Target: imidazole glycerol phosphate synthase subunit HisF, from bacteria.

Target sequence: MRHPELFSECARRLGRQAVVAAVDVCRRDEGWEVVIEGGQTPTGLDALAWIREASSRGAGEILLTSMDRDGTESGYDRDLLVATRAAVSVPVIASGGAGTVAHLAEAFEAGADGALAASIFHYGTLRIGEVKEALAARGIPVRWGGPGAVMGKGGRRSWA

Starting minibinder sequence: QDLRPLILLVRFRLPGEERIRSIVVVYLPSEDAERQARRMARFLRRELRNAEYFRAYIIADDDETEIVV

Structure prediction before any mutation:
């Protein structure tokens, strides 16, 4: 670690956010690097390694922001989401890059458990029907409830 | 199954602004989605502690339910 004070600051932030770990990253030559201070300060920490550390420290979910995509409205970083999904089992919430409702569906296709968007709803009322339509168009379930289905232990229902 | 997407909507106003801003988090259906949304709402409340207005809602099946954070 070339910047031990930055590592200590990241560790303190994880300790204060044991419920949600917010991790900001920038792409580098291979993989992604954790950044802090709104993307202004590289830490030298490998993003996937830090995300695993956050999970091991008890984070209930990861809020993962691509600083490369933030504000661009060009879509989420799909490679980042795929790699992160492979690295941890806790929920991953995608952030950075949403410009359309369809981008939300793309985040889920890449393995995200949630997708954060602010820029899509600049001028007012959330239109949940539009979100549902975009998810349905990509084959992501928006209304489940086949009659008679019963799932075993660990699900919401049990099979006979 | 009755699994449906759950949406967390946060509406807030920053100091000195007239407009209300929004953050939307869409969660895939799961038994834990509401717990995840409430956890995120508490996190966002802390991140936006200087906001002059903050409201959080869970949206399912076009019903909005305000949550306390």
């Amino acid at each position: 670690m070339r910047h031990p004070e930055l590592f200590s600051e990241c560790a303190r932030r994880l300790g204060r956010q044991a419920v949600v770990a917010a991790v900001d990253v920038c792409r580098r030559d291979e993989g992604w690097e954790v950044v802090i201070e709104g993307g202004q300060t590289p830490t030298g920490l490998d993003a996937l390694a830090w995300i695993r550390e956050a999970s091991s420290r008890g984070a209930g979910e990861i809020l993962l922001t691509s600083m490369d995509r933030d504000g661009t409205e060009s879509g989420y970083d799909r490679d980042l989401l795929v790699a992160t999904r492979a690295a941890v089992s806790v929920p991953v919430i995608a952030s950075g890059g949403a410009g359309t409702v369809a981008h939300l569906a793309e985040a889920f296709e890449a393995g995200a458990d949630g997708a954060l968007a602010a820029s899509i709803f600049h001028y007012g009322t959330l239109r949940i029907g539009e979100v549902k339509e975009a998810l349905a168009a990509r084959g992501i379930p928006v209304r489940w409830g086949g009659p008679g289905a019963v799932m075993g232990k660990g699900g919401r229902r049990s099979w006979a | 199954q009755d699994l449906r997407p759950l949406i967390l909507l946060v509406r807030f106003r920053l100091p000195g602004e007239e407009r209300i801003r929004s953050i939307v988090v869409v969660y895939l259906p799961s038994e834990d989605a509401e717990r995840q949304a409430r956890r995120m709402a508490r996190f966002l409340r802390r991140e936006l502690r200087n906001a002059e207005y903050f409201r959080a809602y869970i949206i399912a099946d076009d019903d909005e339910t305000e949550i306390v954070v």

All structures and binding effects described here were predicted by computation, and none was measured in a laboratory.

## Design 1

For V24→A + F43→V, predicted binding to the target was lower than for the starting design, which remained the parent. Binder V24, on strand 2, had rested against target F121 and L126, while F43, on helix 1, had covered target Q17, V20, A22 and L63. The variant could not be placed reliably. Shrinking both side chains probably removed useful hydrophobic packing, but their effects could not be separated.

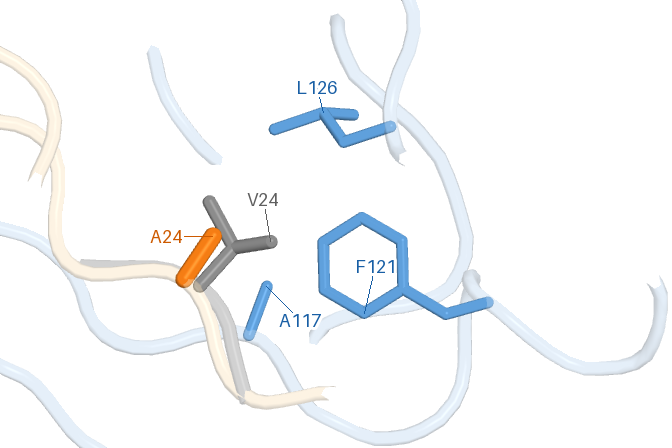
V24→A beside target A117, F121 and L126, with the old side chain in gray, the new one in orange and target residues in blue. Here and below, any dashes link polar atoms that lie close in one sampled model; a bond that most other predictions lack is treated as absent in the text.

## Design 2

The predicted outcome for L3→F + P5→Q + V26→I, compared with the parent, was a wash. On strand 2, the larger I26 kept target F108 and also reached L104 and V131. On strand 1, Q5 exchanged the nonpolar target L135 and V142 for K132, while loop position 3 still only grazed target R143. Gains and losses may have cancelled, and nothing was carried forward.

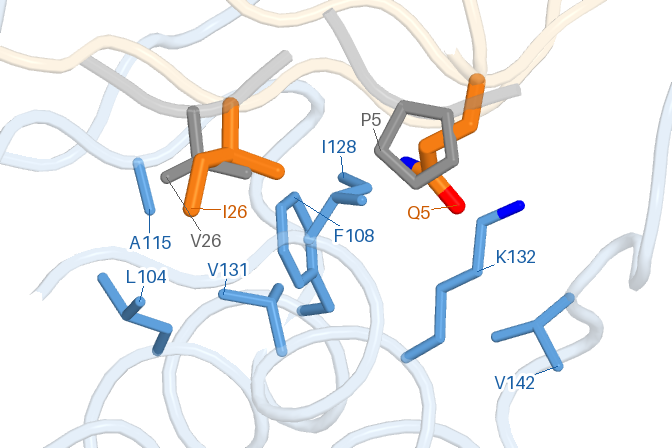
V26→I and P5→Q with target L104, F108, V131, K132 and V142.

## Design 3

Predicted binding to the target after Y27→K: essentially unchanged. This strand 2 position traded packing against target I93 for a salt bridge with target E61, and binder Q36 and M40 lost touch with target P91 and I93, respectively. The new charge pair seemed only to repay the lost packing, so the parent stayed.

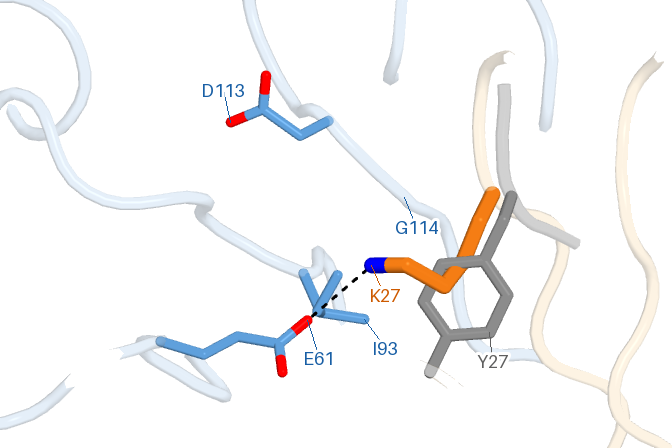
Y27→K with target E61, I93, D113 and G114.

## Design 4

The computed effect of D2→F + Y27→K + I59→M on binding was neutral. Binder K27 again paired with target E61. F2, in the N-terminal loop, merely brushed target G146, and M59 on strand 3 met target I128 more lightly than isoleucine had. Neither new nonpolar side chain found much to pack against, and the parent was retained.

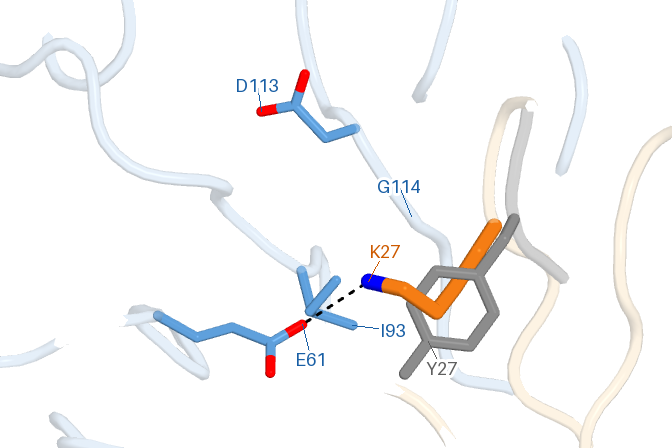
Y27→K shown among target E61, I93, D113 and G114.

## Design 5

Once L28→I + E31→A + R39→S were made, the modelled interaction was preserved at the parent's level. On helix 1, serine gave up the arginine's salt bridge to target E61 and its hydrogen bond to target G60. I28 on strand 2 kept target F108 and added packing with D113 and I140, while position 31 stayed off the interface. Either R39 mattered less than its contacts suggested or I28 compensated. The parent stood.

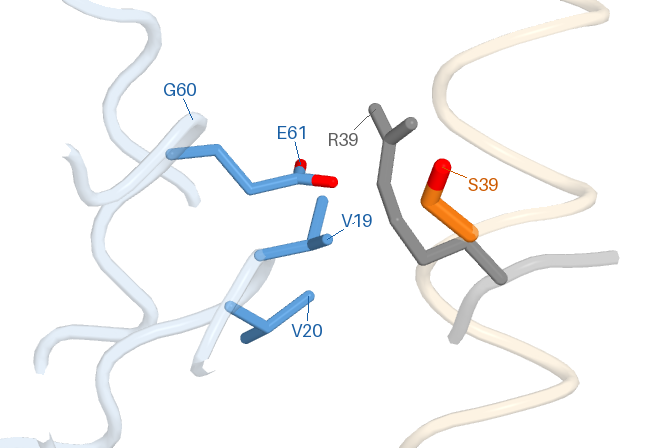
R39→S with target V19, V20, G60 and E61.

## Design 6

The D2→P + S22→L + Y27→K form of the binder was predicted to grip the target more tightly, and became the parent. On strand 2, L22 packed against target F121, which serine had hardly reached. K27 bridged to target E61, and P2 made no lasting contact. Since Y27→K alone had been neutral, leucine against the aromatic ring was a plausible source of the gain, though it was not tested separately.

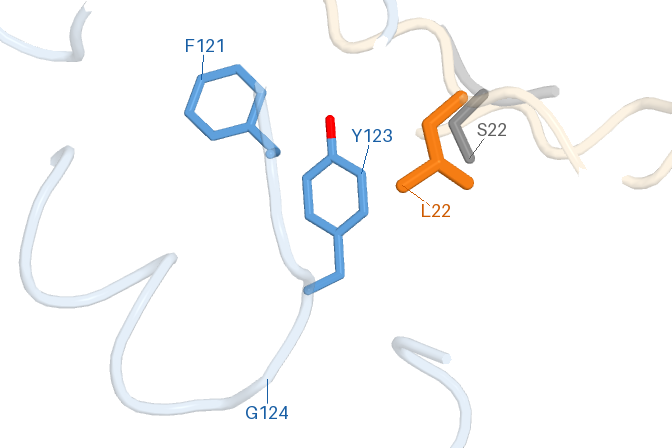
S22→L with target F121, Y123 and G124.

## Design 7

For Q36→V + F43→L, predicted binding was much lower, and both substitutions were dropped. In the parent's helix, Q36 had lain against target P91 and F43 against target V20 and A22. No dependable complex emerged for the variant. As in design 1, the result suggested that this patch of small target side chains needed a broad nonpolar ring, although V36 could also have been responsible.

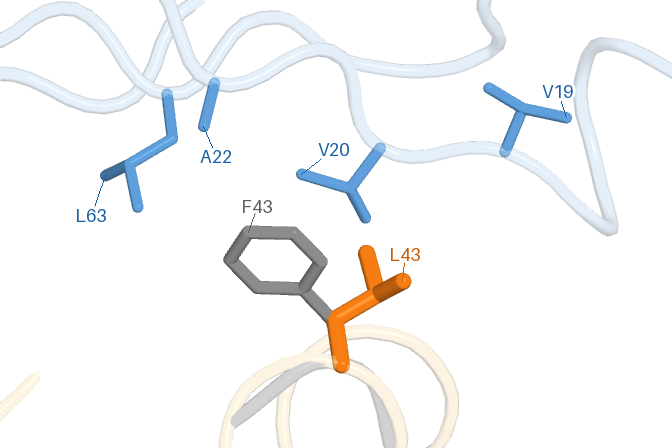
F43→L laid onto the parent's pose, with target V19, V20, A22 and L63.

## Design 8

The predicted outcome for R4→G + P5→L, relative to the parent, was a gain, and both were carried forward. On strand 1, P5 had only skimmed target V142, whereas L5 settled against target L135. Position 4 had no stable contact before or after. Binder D61 also gained packing with target I128 and a salt bridge to K132. Leucine's longer reach may have helped, as may a backbone freed by adding glycine and removing proline.

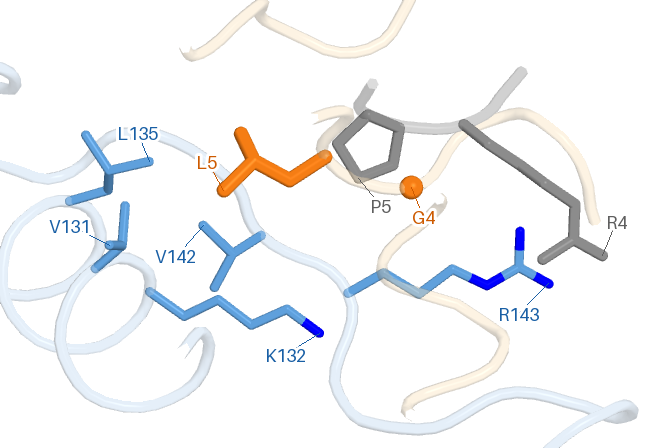
P5→L and R4→G with target V131, K132, L135, V142 and R143.

## Design 9

Computed binding after R11→N + L28→T + A41→G: sharply reduced, with no trustworthy placement on the target. Binder L28 had packed against target F108, R11 had grazed target Y123, and A41 had made no steady contact. Threonine may have suited F108 poorly, or glycine may have destabilized helix 1. The parent was kept.

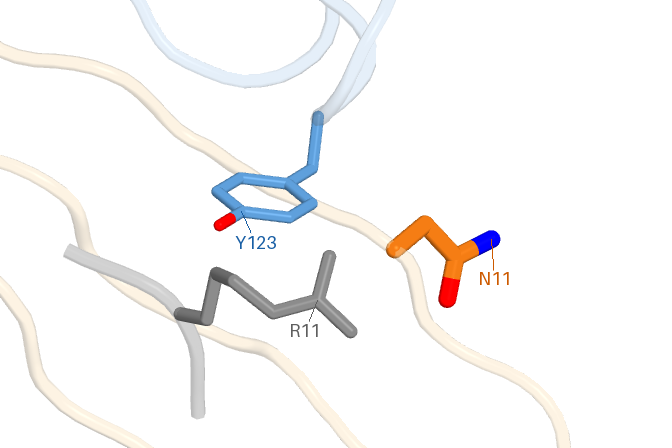
R11→N laid onto the parent's pose, near target Y123.

## Design 10

The effect of L22→R + V26→L on predicted binding was neutral. Binder L22 had been resting on target H122; arginine instead packed against F121 and hydrogen-bonded to the target backbone at F121, H122 and W159. L26 shifted from target F108 to L104 and V131 while keeping its backbone bond to A115. The added hydrogen bonds perhaps only offset the cost of drawing arginine out of water. Neither substitution was adopted.

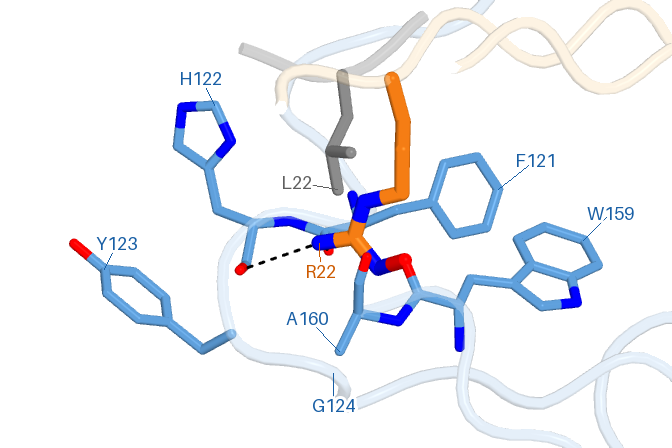
L22→R with target F121, H122, Y123 and W159.

## Design 11

Once A41→I + D61→S were made, the modelled interaction was badly undermined, and the parent stayed. In a binder loop, S61 lost the aspartate's salt bridge to target K132 and most of its contact with I128. The binder shifted, and its E66 paired with target R127. Losing the charge at 61 was a likely cause, but I41, though clear of the target, could have crowded the binder's own fold.

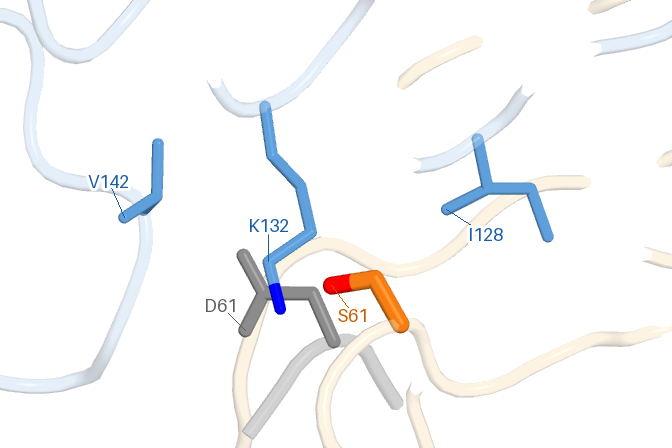
D61→S with target I128, K132 and V142.

## Design 12

The L3→M form of the binder was predicted to hold the target more tightly, and replaced the parent. Both side chains at this loop position made only glancing contact with target R143. Elsewhere, binder E66 gained packing with target W159 and binder D61 lost it with target I128. The gain belonged to this single substitution, but the contacts did not explain it.

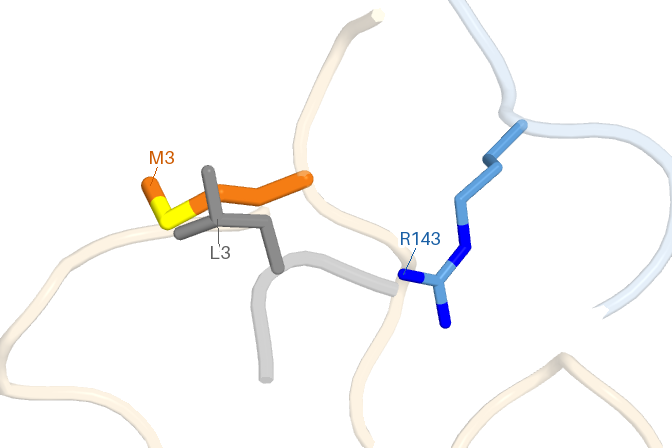
L3→M near target R143.

## Design 13

For V24→I + L28→R + E52→P + D63→V, predicted binding was steady, and the parent was unchanged. I24 reproduced the valine's contacts. R28 kept target F108, presumably through its aliphatic stem, and added hydrogen bonds to the target backbone at F108 and A112. P52 lay away from the target. On strand 4, V63 lost target I128 and W159, a loss perhaps cushioned by a new salt bridge from binder D62 to target K132.

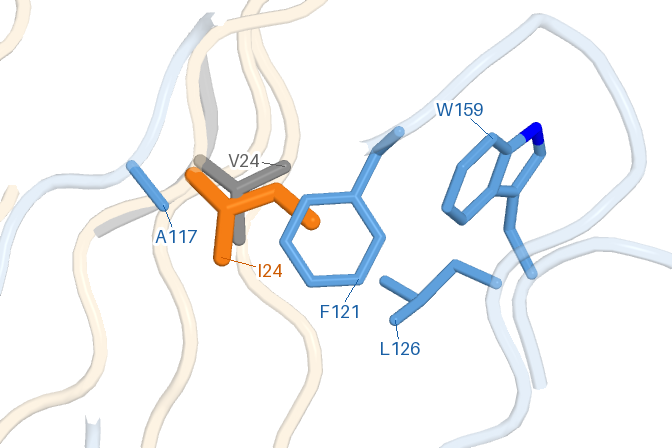
V24→I with target A117, F121, L126 and W159.

## Design 14

The computed outcome for L5→F + I7→V + R39→Q + E66→K, set against the parent, was a wash. F5 spread beyond target L135 to I128, V131, K132 and V142, and V7 still met target I128. Meanwhile Q39 and K66 lost salt bridges to target E61 and R157, respectively. Broader packing may have balanced the missing charge pairs. None of the substitutions was kept.

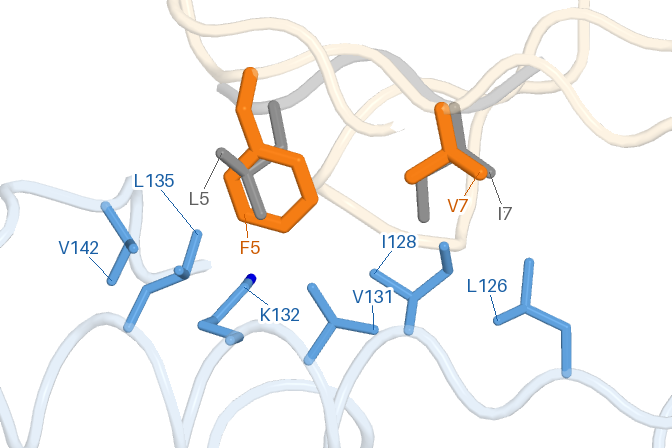
L5→F and I7→V with target I128, V131, K132, L135 and V142.

## Design 15

Predicted binding after L5→F + L9→V + L28→I + D63→N: reduced, leaving the parent in place. F5 reached target F108, L135, I140 and V142, V9 added target L126, and I28 retained target F108. However, N63 lost the aspartate's packing with target I128 and hydrogen bond to W159, and binder L22, V26 and D61 also shed contacts. Design 13 had tolerated losing D63, so no single cause stood out.

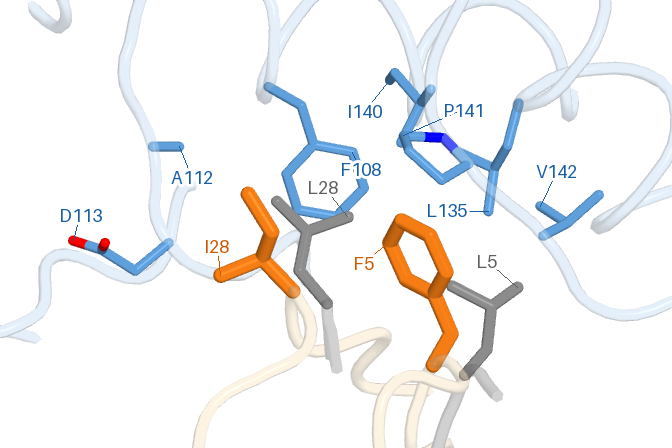
L5→F and L28→I with target F108, D113, L135, I140 and V142.

## Design 16

The predicted effect of Q1→N + G4→S + Q36→I on binding was strongly detrimental, and the set was discarded. I36 lay against target P91 as glutamine had, and positions 1 and 4 had little target contact either way. Elsewhere, binder K27 lost its salt bridge to target E61, binder D61 its backbone hydrogen bond with target K132, and binder L22 its contact with target A160. The damage appeared to be indirect.

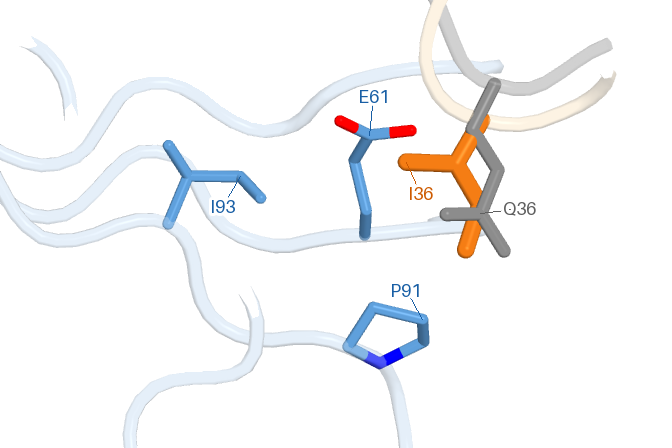
Q36→I with target E61, P91 and I93.

## Design 17

Once M3→L + F43→H + D63→R + E64→I were made, the computed interaction was severely weakened. The more polar H43 kept target V20 but lost A22, and L3 reversed the substitution from design 12. On strand 4, I64 picked up target W159, but R63 left the interface and E66 lost its bridge to target R157. Removing acids near a basic stretch of the target may have added to the harm. The parent was retained.

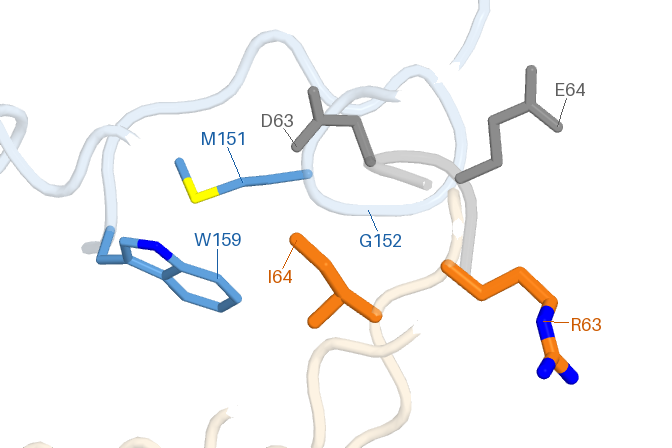
D63→R and E64→I with target M151, G152 and W159, the old binder laid onto the new pose.

## Design 18

The G4→S + Q36→I + R46→H form of the binder was predicted to grip far less tightly, and was set aside. I36 again met target P91, S4 only grazed target R143, and helix position 46 stayed clear. Binder M3 gained a backbone hydrogen bond with target R143, but L22, K27 and D61 suffered the same losses as in design 16. This pointed to the shared pair, G4→S + Q36→I, as a poor fit in this setting.

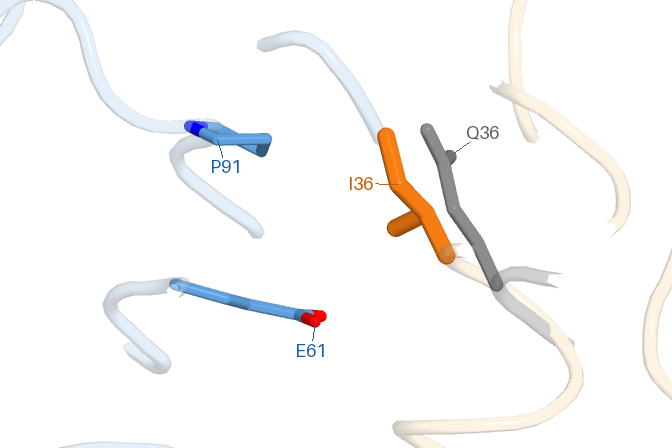
Q36→I with target E61 and P91.

## Design 19

For G4→S + L28→R + S30→E + Q36→I, predicted binding was higher, and all four were kept. R28 left target F108 and formed a salt bridge with D113. E30 and S4 lightly touched target R143, and I36 stayed on target P91. The binder shifted, with M3 bonding to the backbone of target R143 and L5 adding target V131 and K132.

S4 and I36 had been part of two large losses, and R28 part of a neutral design. The benefit therefore seemed to depend on the combination, with R28, E30 or both perhaps allowing a different seating.

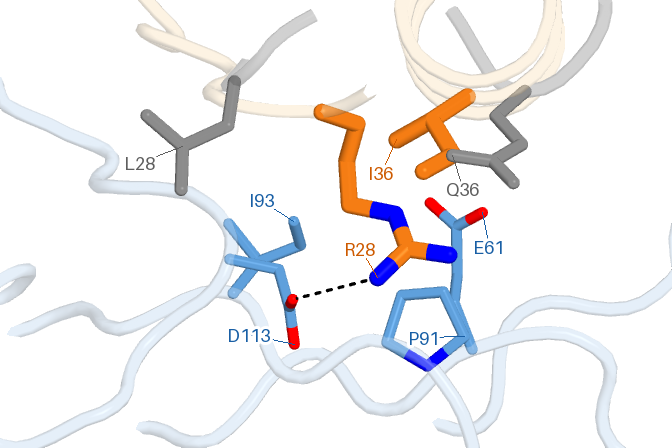
L28→R and Q36→I with target E61, P91, I93 and D113, the old binder laid onto the new pose.

## Final design

Design 19 was the best overall, with a confidently modelled interface and far better predicted binding than the start. It carried D2→P + L3→M + R4→S + P5→L + S22→L + Y27→K + L28→R + S30→E + Q36→I.

Final sequence: QPMSLLILLVRFRLPGEERIRLIVVVKRPEEDAERIARRMARFLRRELRNAEYFRAYIIADDDETEIVV

Strand 2 had slipped by one residue. Backbone hydrogen bonds to target A117, A115 and D113, originally made by binder positions 24, 26 and 28, now came from I23, V25 and K27. The K27 side chain accordingly lay against target F108, I140 and V142 instead of pairing with E61.

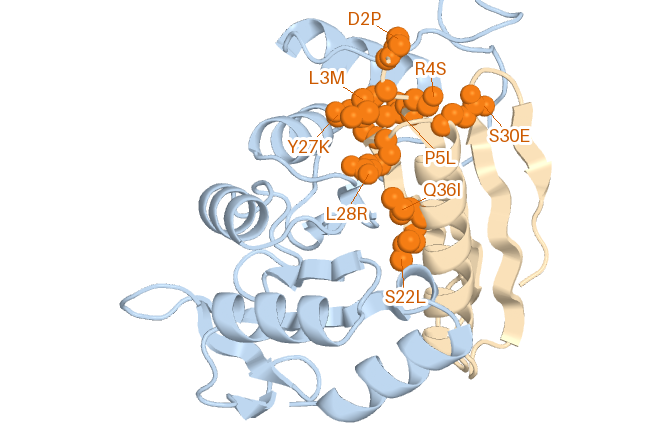
The final complex, with the target in pale blue, the binder in pale orange and side chains that differ from the start as orange spheres.

## What the target wants

The predictions favored a binder strand paired with the target backbone from D113 to A117. In the final register, nonpolar side chains at binder positions 22 to 25 covered target F108, L116 and F121, followed by a long side chain at 27 and a positive charge at 28 for target D113.

Hydrophobic packing was favored on both flanks. Binder L5 and I7 met the target helix from I128 to L135, while M40 and F43 covered the patch around target V20 and L63. An acid at binder 61 suited target K132 and R143, and methionine was preferred to leucine at 3 for unclear reasons. Binder R39 paired with target E61, but was replaced in two designs without net predicted cost.

The predictions argued against smaller or more polar residues at binder 43, and against alanine at 24, threonine at 28, serine at 61 or replacing A41, although each was tested only alongside other substitutions. Serine at 4 with isoleucine at 36 was favored only in the company of R28 and E30.